Target, NAC domain-containing protein 2-like isoform X1 from Macadamia integrifolia: MDRGKEVKVSIPDLPGVRFRPDDCEVLYFLKDKLLGRLELPPGLIQENIDPYIYDPMELPKGDGFKRDKKAFFFTNKKENQTTKDGFWGHTTTEHIFDHDHILGLKKELVFSWAIQNQIIKTNWVSHEYSISPAIFSDEERRSIGEKIESYVVCGIHYKFVDPYDMSDEE

Starting antibody Fv: VH: QVQLVQSGAEVKKPGASVKVSCKASGYTFTNADIQWVRQAPGQGLEWMGEIFPLFDDTEYTENFKDRVTMTRDTSTSTVYMELSSLRSEDTAVYYCARVIFTDDHLDYADVWGQGTLVTVSS VL: DIQMTQSPSSLSASVGDRVTITCGASENIKDDLNWYQQKPGKAPKLLIYGADNLEDGVPSRFSGSGSGTDFTLTISSLQPEDFATYYCQNTGAFPYTFGQGTKVEIK

Here is the predicted structure of the unmutated complex.
Amino acid sequence: MDRGKEVKVSIPDLPGVRFRPDDCEVLYFLKDKLLGRLELPPGLIQENIDPYIYDPMELPKGDGFKRDKKAFFFTNKKENQTTKDGFWGHTTTEHIFDHDHILGLKKELVFSWAIQNQIIKTNWVSHEYSISPAIFSDEERRSIGEKIESYVVCGIHYKFVDPYDMSDEE
Amino acid sequence: QVQLVQSGAEVKKPGASVKVSCKASGYTFTNADIQWVRQAPGQGLEWMGEIFPLFDDTEYTENFKDRVTMTRDTSTSTVYMELSSLRSEDTAVYYCARVIFTDDHLDYADVWGQGTLVTVSS
Amino acid sequence: DIQMTQSPSSLSASVGDRVTITCGASENIKDDLNWYQQKPGKAPKLLIYGADNLEDGVPSRFSGSGSGTDFTLTISSLQPEDFATYYCQNTGAFPYTFGQGTKVEIK
Repeated sequence: MDRGKEVKVSIPDLPGVRFRPDDCEVLYFLKDKLLGRLELPPGLIQENIDPYIYDPMELPKGDGFKRDKKAFFFTNKKENQTTKDGFWGHTTTEHIFDHDHILGLKKELVFSWAIQNQIIKTNWVSHEYSISPAIFSDEERRSIGEKIESYVVCGIHYKFVDPYDMSDEE
Repeated sequence: QVQLVQSGAEVKKPGASVKVSCKASGYTFTNADIQWVRQAPGQGLEWMGEIFPLFDDTEYTENFKDRVTMTRDTSTSTVYMELSSLRSEDTAVYYCARVIFTDDHLDYADVWGQGTLVTVSS
Repeated sequence: DIQMTQSPSSLSASVGDRVTITCGASENIKDDLNWYQQKPGKAPKLLIYGADNLEDGVPSRFSGSGSGTDFTLTISSLQPEDFATYYCQNTGAFPYTFGQGTKVEIK
């Protein structure tokens, strides 16, 4: 059985080292998770927390967020991601390739406050990764089932803005 | 223009505490971290810790974690570093610096305060 | 903690010389390495961030290279104003440790 171990995966070697997977690496983590063979230190990609139901300031982000300024979650794709005081809105989608092979999709979502009929965009960004079914064998697709299309990784971070960009509103 | 302005020099006795301020201007205070770095006379740079004002999060070097507290006041765009139980080896210039965090997750200190000399003498 | 070791600890060179300073990390920090210049009585000044990115306003004679554990700062043609101490800084893991410094003296 091909487990996809030929692809380079960036895993922190020691505690405290930054976890900065690129787009391909995130998708290979998702592939291995769906195949039941993911071997990562606990807490690098969180489970059992739906990041999209929290206002981003209230989201439990794990021990690595101070270091990485980014937190990763396994979760299920949802049509609307409404929180207590706002929502996550889809902005862009791009295809992610390993060389010339499609691996999946990367969606960008931006959190907005929804206060008293006003919508105020924030700098909170989620990158939501969906794996392409095409990278699985027929047997693997049958074994995993519907999760191939619904299970995602999201990376939540705050996009730092150049101070001069903040003054461009005029 | 981005600027970090620190409080003035301090002379302290062993066992006392010192609180150094760092007032930021020219940028959105909560969009960047502030790190603290000290330099003893004739010595190199020593990273003490970092505060992320947006979340009021801190990270300290193990050597300082029991004696240092970093806080912020977002209404005045000011960070404070308090070092307690002072000893003569804490005599140093203390710098604050703005840490830029890029979209590709690089961290670097692009603007530094002028430094604050803290002298600990009996 | 990640140990950062600079070499040499000091050097003397003439104006126009090519100067190379190395920084070794005790662990793989990818490209999370910054270079600073410090003159006596002054705050450090950023030169290079992320191993090889030149900060705006820094002369192009400064360059950085390397990744993983081995990093280099190069001054292609030393100028009198480059008389300073140079520090590397790890940003691959907390604490963000500095190298011990390299003092560059003009002959």

Binder residues carry the prefix H: (heavy chain) or L: (light chain), target residues have none, and numbering is sequential along each chain. The site combined a loop running from L14 to R20, a largely basic stretch from F65 to K69, and the region around Y158 and F160. All structures and changes in binding described here were predicted by computer, not measured.

## Mutant 1: H:N31L

H:N31, in CDR-H1, formed a hydrogen bond to Y158 in the starting design, which served as the first lead. With leucine there, the Fv was expected to be a much weaker binder, and it could not be placed reliably on the target. Leucine has no polar group, so losing that bond was a plausible cause.

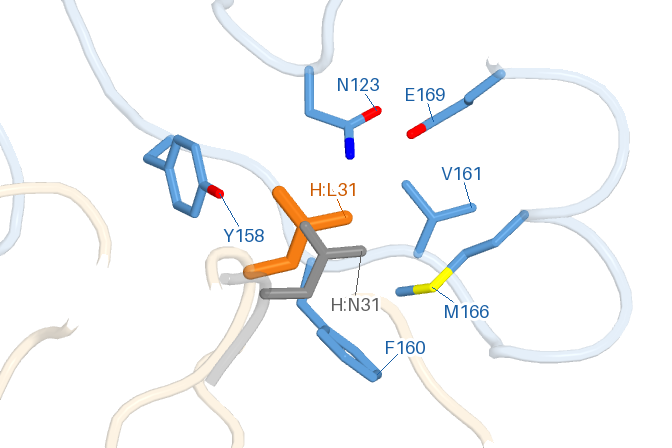
H:N31L near Y158, F160 and N123, with the old side chain in gray, the new one in orange and target residues in blue. In every panel, a dashed line is a polar contact in that particular model; the text goes by what most predictions agree on, which may be fewer bonds.

## Mutant 2: H:F52N, H:F55P, L:G92A

In CDR-H2, H:F52 lay against K69, and H:F55 against M57, F65 and W124. L:G92, in CDR-L3, made a backbone-to-backbone hydrogen bond with R18. The mutant underperformed in silico, and its binding mode was uncertain. Removing two aromatic rings probably cost nonpolar contact, though the alanine could also have contributed.

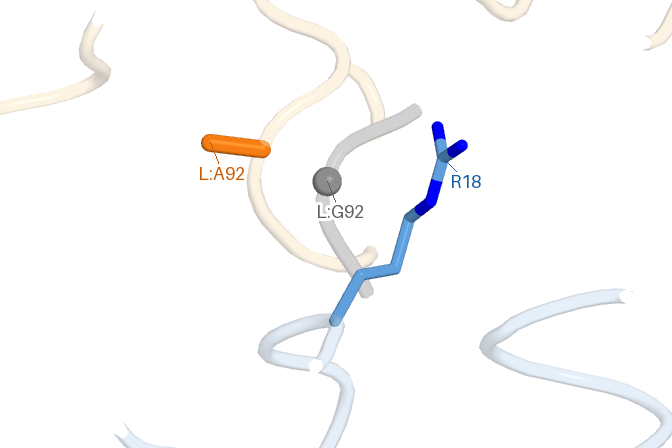
L:G92A beside R18.

## Mutant 3: H:D33L, H:D57N, L:F94L

H:D33 formed a salt bridge with K69, H:D57 rested against K66, and L:F94 contacted K66 and R67. Weaker binding was predicted for this combination, with no dependable model of the complex. Two negative charges had gone from beside a basic stretch, a likely penalty that could not be separated from the loss of the ring.

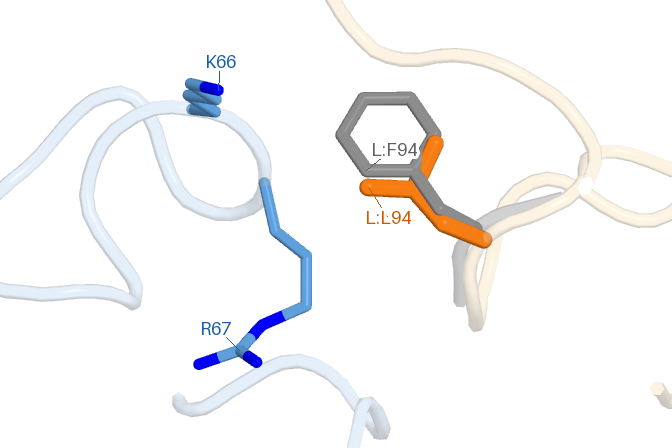
L:F94L near K66 and R67, with the mutant overlaid on the earlier design's pose.

## Mutant 4: H:F55Y, H:L106N, L:D31W

H:F55 sat against M57, F65 and W124, while H:L106 in CDR-H3 grazed R20 and L:D31 in CDR-L1 formed a salt bridge with it. This mutant underperformed badly in silico and found no clear position on the target. Trading a charge partner of R20 for bulky tryptophan may have hurt, as may the added polarity at the other two positions.

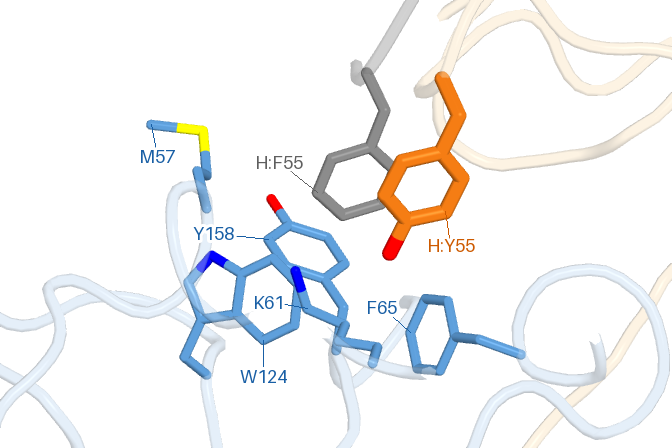
H:F55Y among M57, F65 and W124.

## Mutant 5: H:T28L

H:T28, in CDR-H1, made only glancing contact with M166. The leucine version was expected to be a weaker binder, and its placement was unreliable. So marginal a contact did not explain the result.

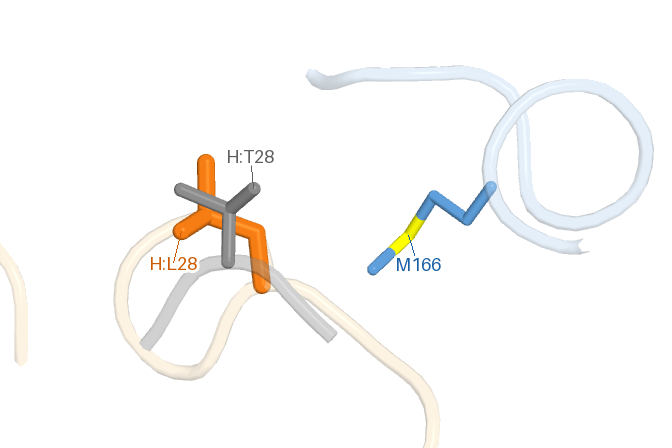
H:T28L beside M166.

## Mutant 6: H:Y27S, H:E50D, L:K30S

H:Y27 had no consistent target contact, H:E50 formed a salt bridge with K69, and L:K30 brushed R20. Predicted binding fell sharply, leaving no trustworthy complex to inspect. The shorter aspartate might have failed to reach K69, or the tyrosine might have been supporting CDR-H1, but neither mutation was tested alone.

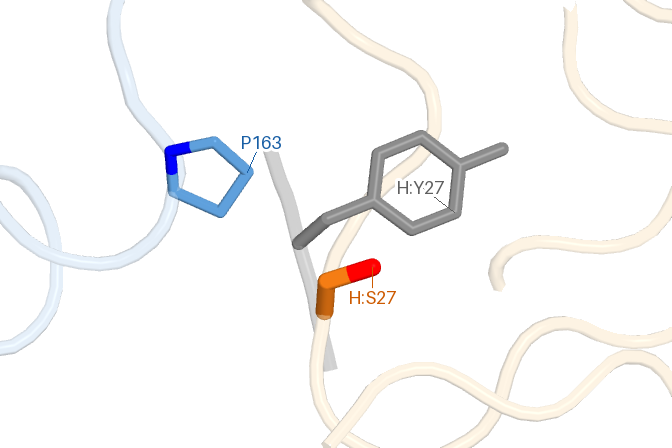
H:Y27S near P163.

## Mutant 7: H:D103G

H:D103, in CDR-H3, lay against K159. The glycine mutant underperformed the current lead in silico, and how it would dock remained unclear. Glycine removed an acidic side chain next to a lysine and may also have loosened the loop.

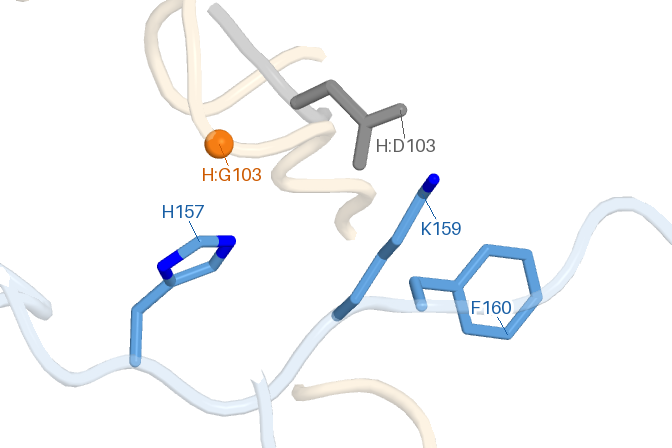
H:D103G near H157, K159 and F160.

## Mutant 8: L:K30L, L:F94Y

L:K30 was only just in contact with R20, and L:F94 leaned on K66 and R67. Together the mutations were expected to give a far weaker binder, for which no convincing arrangement emerged. Either the lost charge or the added hydroxyl could have been responsible.

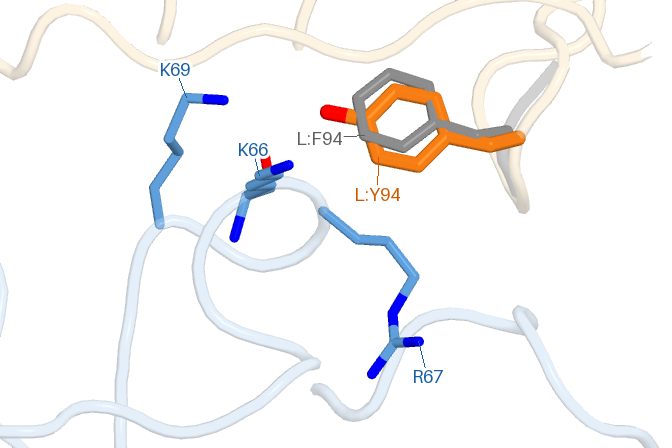
L:F94Y near K66, R67 and K69, with the mutant overlaid on the earlier design's pose.

## Mutant 9: H:D107G, L:K30R

Both original residues touched the target lightly, H:D107 at R18 and L:K30 at R20. The mutant outperformed the starting design in silico and became the current lead, so both mutations were carried forward.

L:R30 formed a salt bridge with E25, while H:G107 still only grazed R18. The Fv shifted, gaining a salt bridge from H:E59 to R67 and a backbone hydrogen bond between H:T102 and R20. It lost the bridges from H:E50 to K69 and from L:D32 to R20. Arginine's longer reach plausibly helped, but the glycine may equally have allowed the shift.

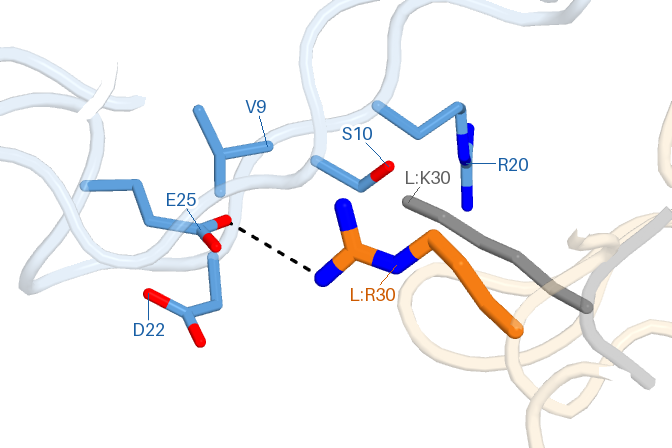
L:K30R near R20, D22 and E25.

## Mutant 10: H:R98Y

H:R98, at the base of CDR-H3, had no regular contact with the target. Tyrosine performed about as well in silico and was not kept. It skimmed P163, and the Fv moved so that H:F52 met K66 and R67 and H:L54 met F160, while H:F55 left M57 and W124. These gains and losses appeared to cancel.

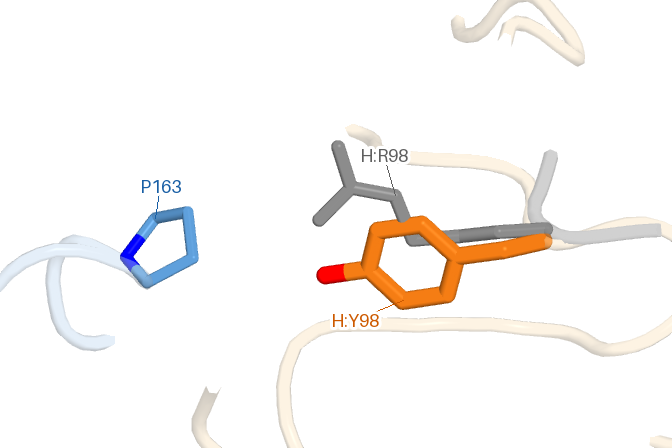
H:R98Y near P163, with the old binder overlaid on the new pose.

## Mutant 11: H:I100G

H:I100, in CDR-H3, made no sustained contact with the target in the current lead. Replacing it with glycine was expected to produce a much weaker binder, and the modelled complex became unreliable. Direct contacts offered no explanation, although the isoleucine may have been holding this version of the loop in shape.

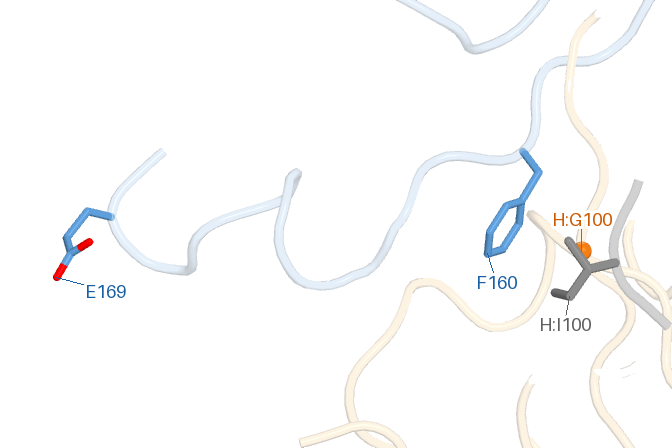
H:I100G near F160 and E169.

## Mutant 12: H:L54V

H:L54, in CDR-H2, contacted both M57 and Y158. Valine underperformed in silico. It kept Y158 but lost M57, suggesting that the shorter side chain could not span the two. A new hydrogen bond from H:N31 to N123 and a restored salt bridge from H:E50 to K69 did not make up the difference.

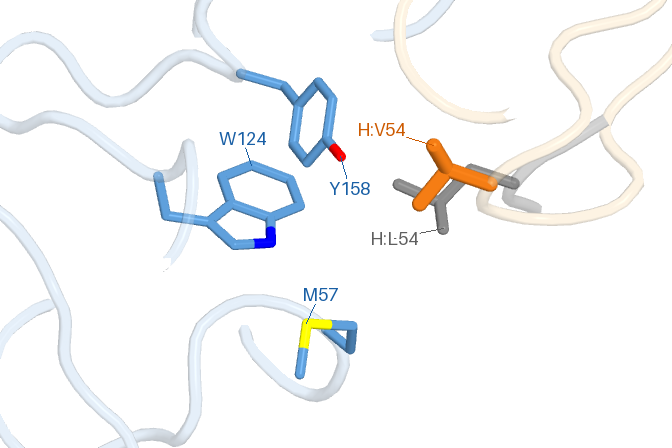
H:L54V near M57, W124 and Y158.

## Mutant 13: H:N31I

In the current lead, H:N31 lay against Y158 and hydrogen-bonded to it. The isoleucine mutant was expected to be a weaker binder. This happened even though the new side chain touched Y158, F160 and V161, and L:R30 gained a hydrogen bond to S10. As with leucine earlier, a nonpolar side chain seemed a poor exchange for the hydrogen bond to Y158.

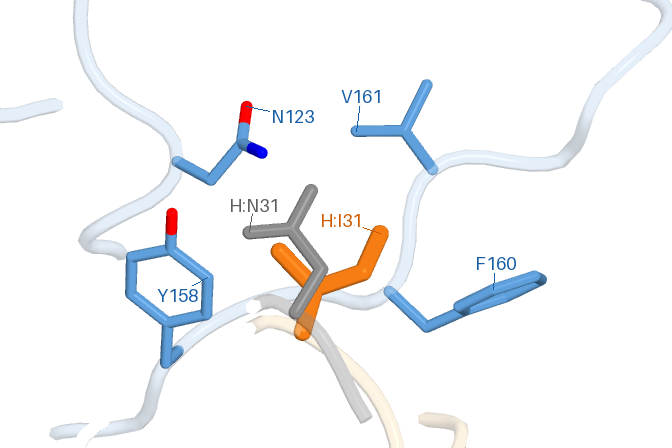
H:N31I near Y158, F160 and V161.

## Mutant 14: H:V99I, H:H105G, H:G107L

All three positions were in CDR-H3. H:V99 had no stable target contact, H:H105 by now only brushed R20, and H:G107 grazed R18. The combination was expected to be a stronger binder, and it replaced the current lead.

H:G105 made a backbone hydrogen bond to R18 and H:L107 settled against that arginine, while H:I99 stayed clear of the target. R20 exchanged backbone hydrogen bonds with H:T102 and H:D103 for one with H:D104. It also gained a salt bridge from L:D31, though the like charge of L:R30 came close, and H:E59 lost a bridge to K66. A snugger fit around R18 was the likely benefit, but no single mutation could be credited.

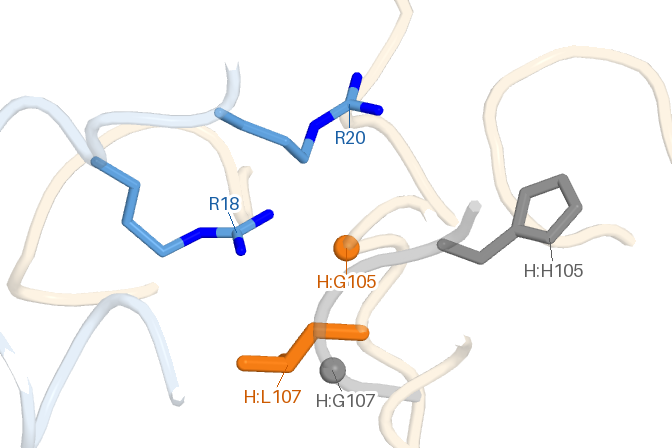
H:H105G and H:G107L beside R18 and R20.

## Mutant 15: H:I100G

The mutation from mutant 11 was now made in the remodelled CDR-H3, where H:I100 lay against F160. Here it outperformed the current lead in silico and was carried forward.

Glycine kept only slight contact with F160, but H:D104 gained a salt bridge to R20, and H:F52 and H:F55 closed in on K66. H:F55 left M57 and W124, and H:T58 lost its backbone hydrogen bond to K66. The opposite results of the same mutation suggested that extra room or flexibility helped only once the surrounding loop had changed.

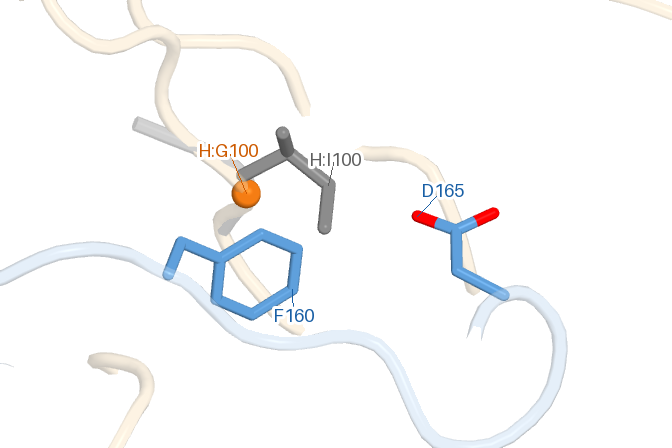
H:I100G near F160 and D165.

## Mutant 16: L:G92P, L:F94W

These CDR-L3 residues made backbone-to-backbone hydrogen bonds, L:G92 with R18 and L:F94 with G16, and the phenylalanine also contacted R67. The mutant underperformed by a wide margin in silico.

Both bonds survived, tryptophan touched G16, K66 and R67, and L:R30 gained a salt bridge to D22. However, the bridges from H:E59 to R67 and from H:R98 to D162 disappeared, and H:D103 approached the similarly charged E108. The larger ring or the rigid proline may have nudged the heavy chain out of its favorable charge pairings.

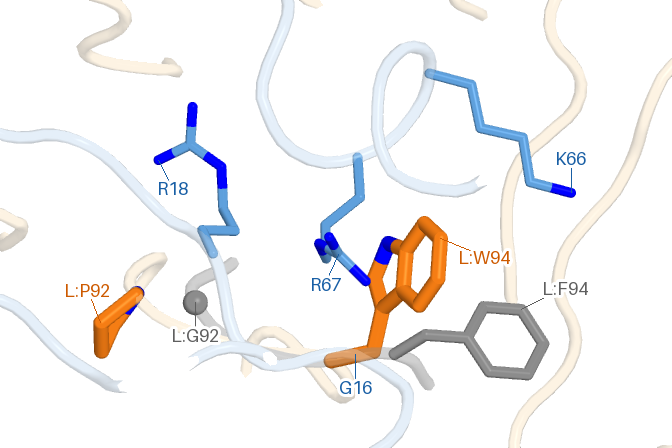
L:G92P and L:F94W near G16, R18, K66 and R67.

## Mutant 17: H:L54G, H:D57S, H:D104T

H:L54 now just reached M57. H:D57 formed a salt bridge with K66, and H:D104 held R20 through both a salt bridge and a backbone hydrogen bond. Making these mutations was expected to yield a weaker binder, so the current lead stood.

Serine hydrogen-bonded to K66 and threonine kept the backbone bond to R20, but both salt bridges were gone. H:G54 had no lasting contact, H:F52 lost K66, and H:F55 lost F65 and K66. Neutral hydroxyls were probably poor substitutes for the acids, though the glycine may have shared the blame.

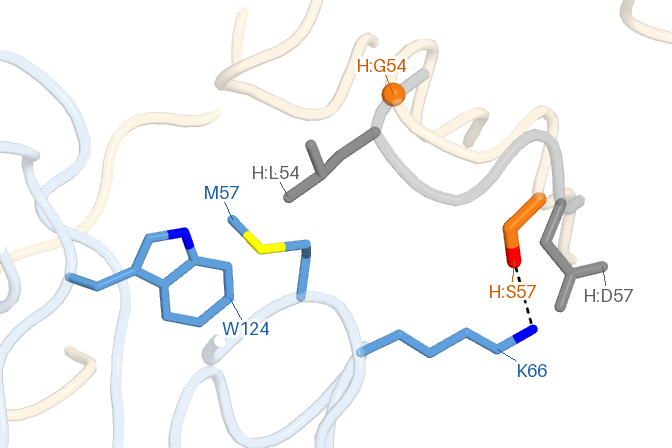
H:D57S and H:L54G near M57, K66 and W124.

## The final design and what the target favors

Mutant 15 was the best design overall, differing from the start by H:V99I, H:I100G, H:H105G, H:D107L and L:K30R. Its interface was modelled with confidence, and it was expected to be a far stronger binder than the starting Fv.

Final design: VH: QVQLVQSGAEVKKPGASVKVSCKASGYTFTNADIQWVRQAPGQGLEWMGEIFPLFDDTEYTENFKDRVTMTRDTSTSTVYMELSSLRSEDTAVYYCARIGFTDDGLLYADVWGQGTLVTVSS VL: DIQMTQSPSSLSASVGDRVTITCGASENIRDDLNWYQQKPGKAPKLLIYGADNLEDGVPSRFSGSGSGTDFTLTISSLQPEDFATYYCQNTGAFPYTFGQGTKVEIK

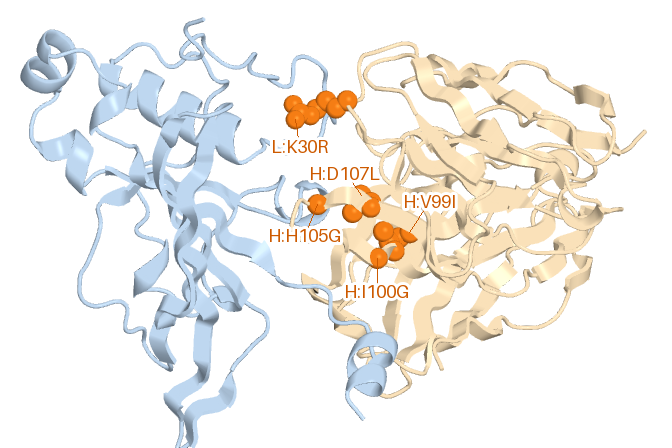
The whole final complex, with the target in pale blue, the binder in pale orange and side chains that differ from the start as orange spheres.

The predictions favored acidic side chains facing the target's many basic residues. L:D31, L:D32 and H:D104 paired with R20, and L:D32 also with R18. H:D57, H:E59 and H:D33 met K66, R67 and K69 respectively, and H:D103 met K159. Arginines suited the acidic spots, with L:R30 at E25 and H:R98 at D162, although H:R98 had been replaceable in an earlier lead.

The loop from G16 to R20 was held through backbone hydrogen bonds from CDR-L3 and CDR-H3. The favored CDR-H3 combined glycine at H:105 with leucine at H:107, against R18. Glycine at H:100 was favored only in that remodelled loop. Phenylalanines at H:52, H:55, H:101 and L:94 supplied nonpolar contact to the F65 to K69 stretch, with H:F101 also covering Y158 and F160. At H:31, hydrogen-bonding asparagine was preferred beside Y158.

The predictions argued against aliphatic residues at H:31, leucine at H:28, a shorter side chain at H:54 and glycine at H:103. Removing other interface acids or altering H:F55, L:G92 or L:F94 also looked risky, though that evidence came only from combined mutations.